Q: The target here is HoxF, a subunit of a bacterial NAD-reducing hydrogenase, and the binder is a nanobody. The site is mostly helix, with greasy and aromatic side chains set among many acids. How can one binding surface satisfy both? Here are the two chains.
Target sequence: MDEDDCMVNIAKFYLDFTQDESCGKCTPCRIGTKRMYEILDKITIGEGTMEDITKLRNLGKMIKDSALCGLGQTAPNPVLSTLEYFYDEYLAHIQDKRCPAGACKALAKYKIDADKCIGCTACARVCPVNCIEGKPKQKHVIDAEKCIACGACYTACKFDAVIRP
Starting nanobody: QVQLQESGGGLVQAGGSLRLSCAASGRTSNLKLMAWFRQTPGKEREFVAAILLSRGPPLYADSVKGRLTISRGNAKNTVSLQMNVLKPDDTAVYYCAALDIDRGRKEMYWGQGTQVTVSS

A: Residues are numbered straight along each chain, not by an antibody scheme. The target's Ile10, Phe13, Tyr14 and Phe17 form the greasy stretch, and they call for nonpolar partners. Around them lie Asp4, Asp5, Asp16, Asp20 and Glu21, which favor positive charge and make a buried negative one costly. The starting nanobody addresses both: its Leu33, Leu52, Leu99 and Ile101 rest on the greasy stretch, while its Lys32 and Lys106 form salt bridges with target acids. Structures and outcomes alike are computed: these are predicted shifts in binding, not measurements, and whether any design really binds is unknown.

Q: Take G56M in CDR2 together with I101L in CDR3. If that design were made, would it lose grip on the target?

A: No, its grip is predicted to tighten. Gly56 only grazes the target's Met7 and Ile10, whereas Met56 lies against target Pro78 and Thr82. Leu101 keeps Ile101's contact with target Phe13. The whole binder also shifts: Lys32 now pairs with target Asp5 and Phe37 gains target Phe17, while Phe47 and Ala50 let go of Phe17. A long, flexible nonpolar side chain probably makes use of surface that glycine cannot reach, but the two replacements are not separated. Both carry forward into the running best.

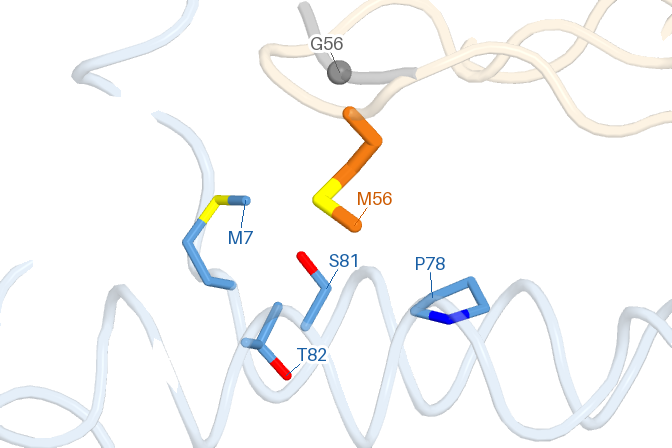
Close-up of G56M, with the old binder laid onto the new pose: old side chain gray, new one orange, and target residues Met7, Pro78, Ser81 and Thr82 blue. Dashes in these pictures mark polar contacts in a single prediction; only those that persist from model to model count as bonds in the text.

Q: Next, L33I in CDR1 with R55F in CDR2. Does this pair impair binding to the target?

A: Yes, binding is predicted to be badly impaired. Leu33 touches target Phe13, Tyr14 and Phe17; Ile33 keeps the first two but loses Phe17. Phe55 keeps Arg55's contact with target Phe86 and adds Met7, so its own contacts do not account for the drop. Nearby, Leu52 lets go of target Ile10 and Phe13. Isoleucine is as greasy as leucine, so the change of shape at 33 may matter, though the pair leaves that open. The running best is unchanged.

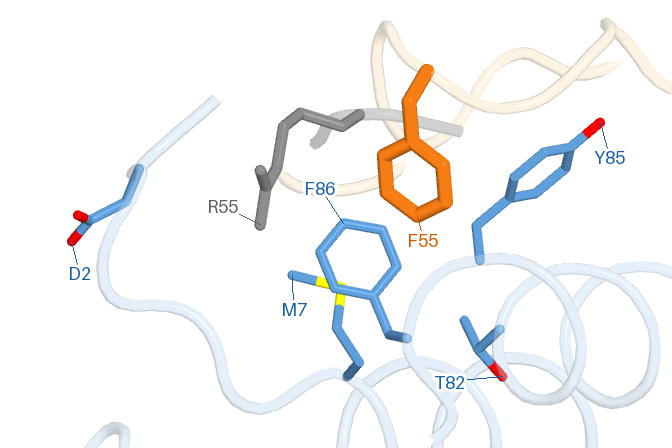
Close-up of R55F with target residues Asp2, Met7, Thr82, Tyr85 and Phe86.

Q: What about L33E in CDR1 with D100P in CDR3: is it tolerated without loss of affinity?

A: No, a large loss of affinity is predicted. The model no longer places this binder on the site with confidence, so there are no new contacts to read. In the running best, Leu33 sits among three target aromatics, and Asp100 only brushes target Phe13. A charged glutamate is likely a poor replacement for leucine in such greasy surroundings, but proline at 100 could also contribute. Neither replacement is kept.

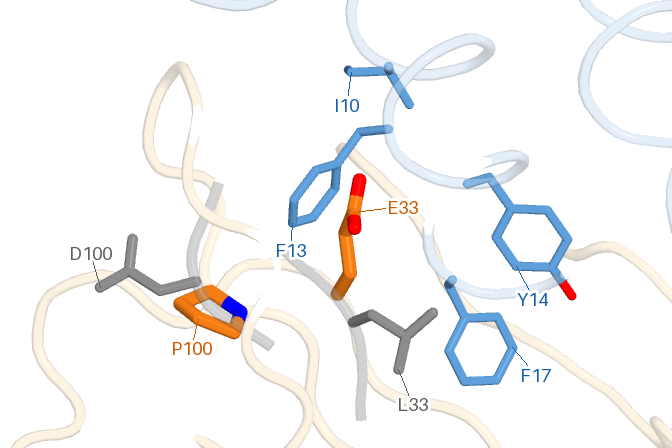
Close-up of L33E and D100P with target residues Ile10, Phe13, Tyr14 and Phe17.

Q: Could K32H in CDR1, combined with L59I in CDR2, give the binder a tighter hold on the target?

A: No, a looser hold is predicted. Lys32 has a salt bridge to target Asp5 and also touches Ile10 and Phe13. His32 keeps Phe13 and meets Met1, but the salt bridge is gone. Ile59 retains Leu59's contacts with target Tyr14, Thr74 and Pro78 and drops Asn77. New salt bridges from Glu44 to target Lys25 and from Lys106 to target Asp20 do not rescue the prediction. Histidine, often uncharged, is probably a weaker partner for an acid than lysine. Lys32 and Leu59 stay.

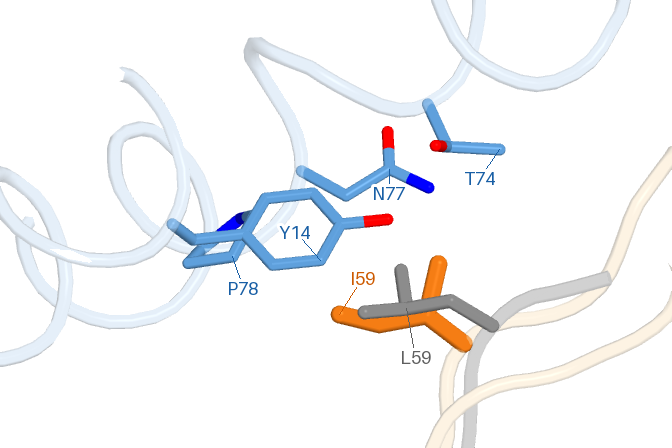
Close-up of L59I with target residues Tyr14, Thr74, Asn77 and Pro78.

Q: Now S54D in CDR2 with R105W in CDR3. Is this a worse binder than the running best?

A: No, it is predicted to bind about the same. Ser54 makes only glancing contact with target Asp2, Asp5 and Ile10, and Asp54 barely reaches Asp2. Arg105 has no steady partner, while Trp105 lies against target Asp16 and Asp20. Leu53 also picks up target Asp5, Met7 and Ile10. These added contacts bring no predicted gain, perhaps because an uncharged ring earns little from two acids. The running best stays as it was.

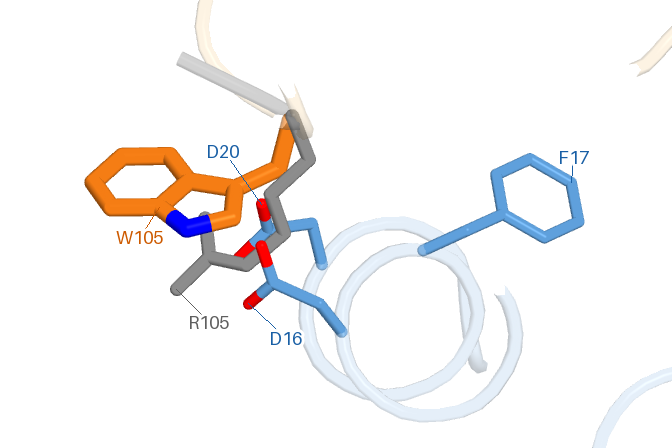
Close-up of R105W with target residues Asp16, Phe17 and Asp20.

Q: Suppose L33W in CDR1 is made alongside R105N in CDR3. Would the design lose grip on the target?

A: Yes, its grip is predicted to loosen greatly, and the binder again has no reliable placement. Leu33 starts out touching target Phe13, Tyr14 and Phe17; Arg105 starts with no steady contact. Tryptophan is aromatic and greasy, but much larger than leucine, and may simply be too big for this spot. Asn105 cannot be cleared of blame, since the two come together. Leu33 and Arg105 remain.

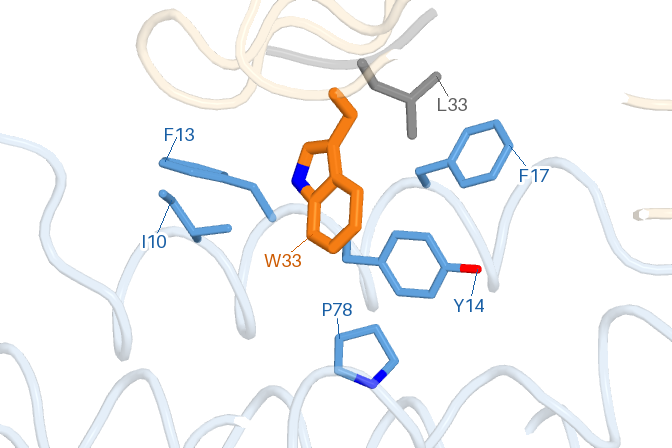
Close-up of L33W with target residues Ile10, Phe13, Tyr14, Phe17 and Pro78.

Q: Does S54E in CDR2, with R105G in CDR3, impair binding?

A: No, it is predicted to improve binding. The contacts explain little of this. Glu54 has no steady partner on the target, and Gly105 only skims target Asp16, Phe17 and Asp20. Leu53 gains target Asp5, Met7 and Ile10, but it gained the same three in the S54D and R105W design, which came out level. Met56 gives up target Thr82. Whatever helps is not visible here, and the pair cannot be split. Glu54 and Gly105 join Met56 and Leu101 in the running best.

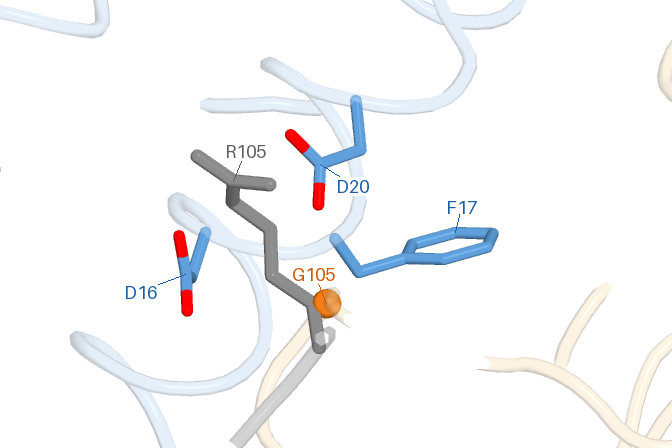
Close-up of R105G with target residues Asp16, Phe17 and Asp20.

Q: With those in place, is K32F in CDR1 plus R55H in CDR2 tolerated without loss of affinity?

A: No, much affinity is predicted to be lost, and the model finds no dependable placement. Lys32 had been touching target Ile10 and Phe13 while holding its salt bridge to Asp5; Arg55 had been resting on target Phe86. Phenylalanine could suit the greasy neighbors but cannot pair with the acid, a likely part of the cost. The share due to His55 is unknown. Both original residues stay.

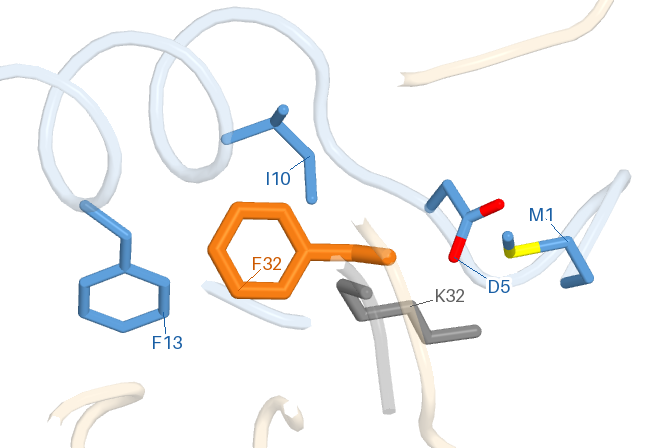
Close-up of K32F with target residues Met1, Asp5, Ile10 and Phe13.

Q: Could L33T in CDR1 with L99S in CDR3 give a tighter hold?

A: No, a much looser hold is predicted, again without a trustworthy position for the binder. Leu33 covers target Phe13, Tyr14 and Phe17, and Leu99 covers Phe13 and Phe17. Both replacements are smaller and more polar, so they probably offer these aromatics too little nonpolar surface. Which one costs more cannot be told. The two leucines are retained.

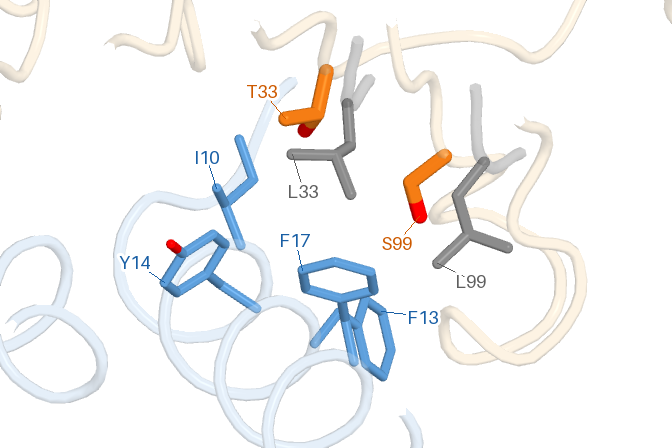
Close-up of L33T and L99S with target residues Ile10, Phe13, Tyr14 and Phe17.

Q: Consider two CDR2 changes, L53I and L59N. Is the result a worse binder than the running best?

A: No, it is predicted to bind about the same. Ile53 keeps all of Leu53's contacts: target Asp5, Met7 and Ile10. Asn59 holds on to target Tyr14 and Thr74, gives up Pro78, and forms a hydrogen bond with Asn77. That bond may offset some lost greasy contact, since asparagine is polar. With no predicted gain, neither replacement is adopted.

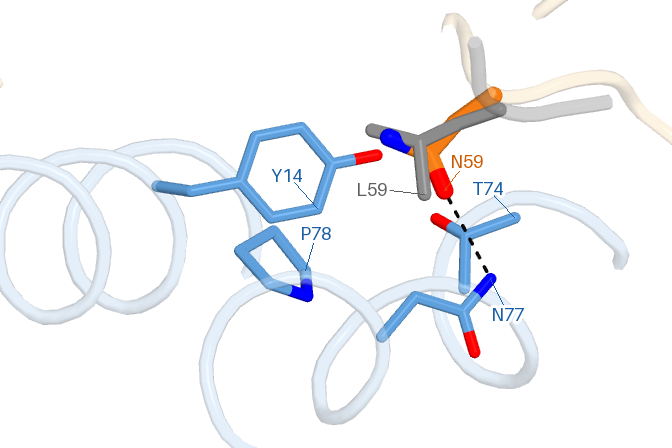
Close-up of L59N with target residues Tyr14, Thr74, Asn77 and Pro78.

Q: And L59K in CDR2 with L101G in CDR3: would that design lose grip?

A: Yes, its grip is predicted to loosen greatly, with no confident placement. Leu59 had touched target Tyr14, Thr74, Asn77 and Pro78, and Leu101 had touched Phe13. Glycine has no side chain to offer Phe13, a plausible cost. Lysine brings a charge to position 59, where neutral asparagine came through level in its own pair. The blame cannot be divided, and both leucines stay.

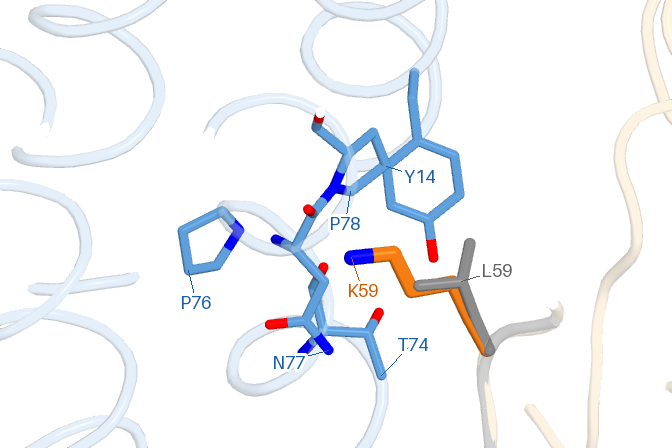
Close-up of L59K, laid onto the earlier design's pose, with target residues Tyr14, Thr74, Pro76, Asn77 and Pro78.

Q: Does R55L in CDR2 with M108R in CDR3 impair binding?

A: Yes, binding is predicted to be severely impaired. Met108 rests on target Phe17 and Glu21. Arg108 forms salt bridges with Asp20 and Glu21 but loses Phe17, and Leu55 loses Arg55's contact with target Phe86. The new charge pairs apparently do not repay the lost nonpolar contact, though Leu55 may share the damage. Arg55 and Met108 are kept.

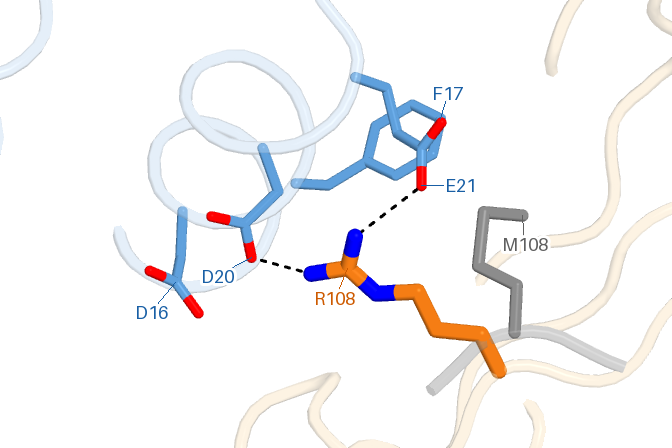
Close-up of M108R with target residues Asp16, Phe17, Asp20 and Glu21.

Q: Is G105K with K106V, both in CDR3, tolerated without loss of affinity?

A: No, a large loss is predicted, and the binder's position becomes unreliable. Gly105 only grazes target Asp16, Phe17 and Asp20, and Lys106 only grazes Asp20, so the earlier contacts do not explain so big a fall. Valine does remove a positive charge near acids, but Lys105 supplies one next door, and that is evidently no remedy. Gly105 and Lys106 remain.

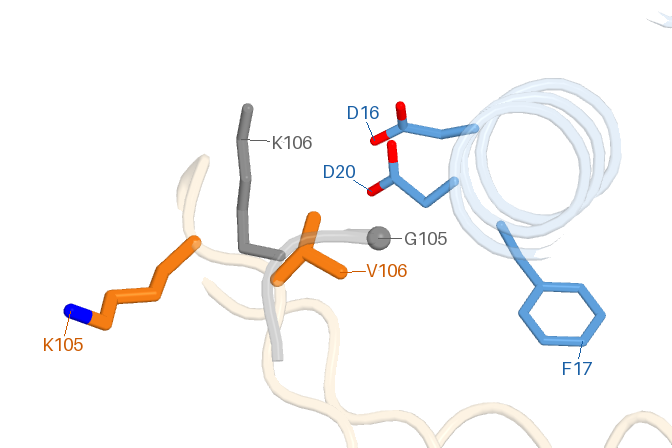
Close-up of K106V and G105K, laid onto the earlier design's pose, with target residues Asp16, Phe17 and Asp20.

Q: Could two new acids, L53D in CDR2 and L101D in CDR3, give a tighter hold?

A: No, a looser hold is predicted. Asp53 keeps target Ile10 but loses Asp5 and Met7; Asp101 still touches Phe13. Lys32 also comes away from target Asp5 and Ile10, and Leu33 from Phe13. Lys106 gains a salt bridge to target Asp16, which is not enough. Adding negative charge to an acid-rich site is probably unfavorable. Both leucines stay.

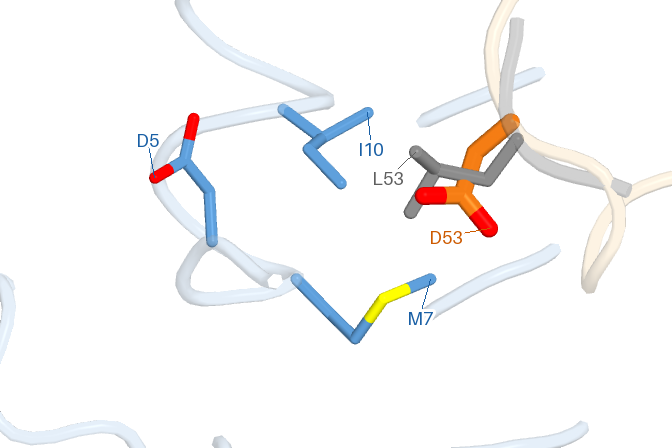
Close-up of L53D with target residues Asp5, Met7 and Ile10.

Q: What of L101T with M108D, both in CDR3: is this a worse binder than the running best?

A: Yes, it is predicted to bind far worse. Thr101 still touches target Phe13, but Asp108 loses Met108's contacts with Phe17 and Glu21 and leaves like charges close together at Glu21. Leu52 also lets go of target Ile10 and Phe13, while Lys106 gains a salt bridge to Asp16. Repulsion at Glu21 is a likely contributor, though Thr101 is not ruled out. The running best stands.

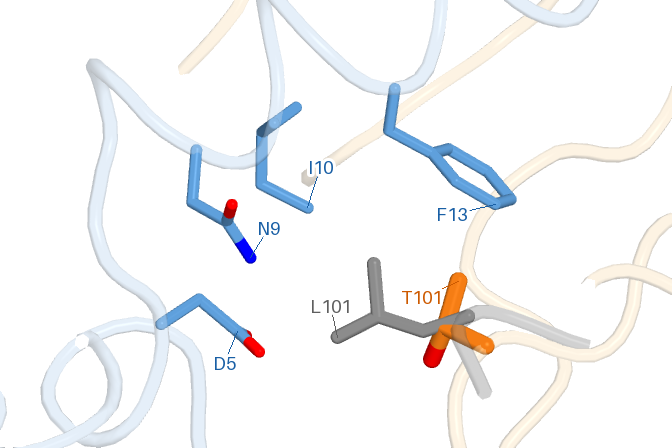
Close-up of L101T with target residues Asp5, Asn9, Ile10 and Phe13.

Q: Which design is best overall, and how does it compare with the start?

A: The best is the one carrying G56M, I101L, S54E and R105G. It is predicted to bind far better than the starting nanobody, and its modelled interface is held with moderate confidence.
Best design: QVQLQESGGGLVQAGGSLRLSCAASGRTSNLKLMAWFRQTPGKEREFVAAILLERMPPLYADSVKGRLTISRGNAKNTVSLQMNVLKPDDTAVYYCAALDLDRGGKEMYWGQGTQVTVSS

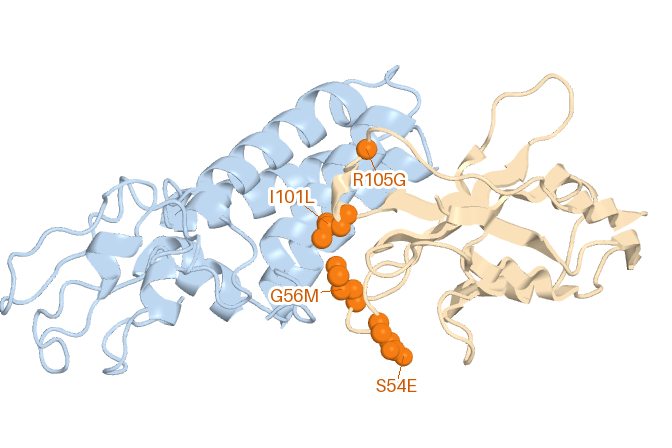
The whole final complex, target pale blue and binder pale orange, with the side chains that differ from the start as orange spheres.

Q: What, then, does this target want from a binder?

A: The predictions favor a greasy core with positive charge at its edge. Leu33 is the clearest case: isoleucine, glutamate, tryptophan and threonine all fall far behind, each with a partner change, so leucine's size and nonpolar character both seem to matter against target Phe13, Tyr14 and Phe17. Leu99 and Leu101 serve the same aromatics, and polar or missing side chains there appear only in losing pairs.

Lys32 should stay positive to pair with target Asp5. Met108 should stay nonpolar over Phe17: neither arginine nor aspartate works in its pair. Arg55 is best left alone, since phenylalanine, histidine and leucine all sit in far weaker designs, though none was tried by itself.

In CDR2, Met56 is favored for reaching target Met7, Ile10 and Pro78. Position 53 accepts leucine or isoleucine but probably not aspartate. Position 59 takes leucine or asparagine, while lysine looks risky. Glu54 and Gly105 are favored as a pair, for reasons the contacts do not show. Above all, avoid putting acids against this acidic surface, and do not give up greasy contact for a new salt bridge.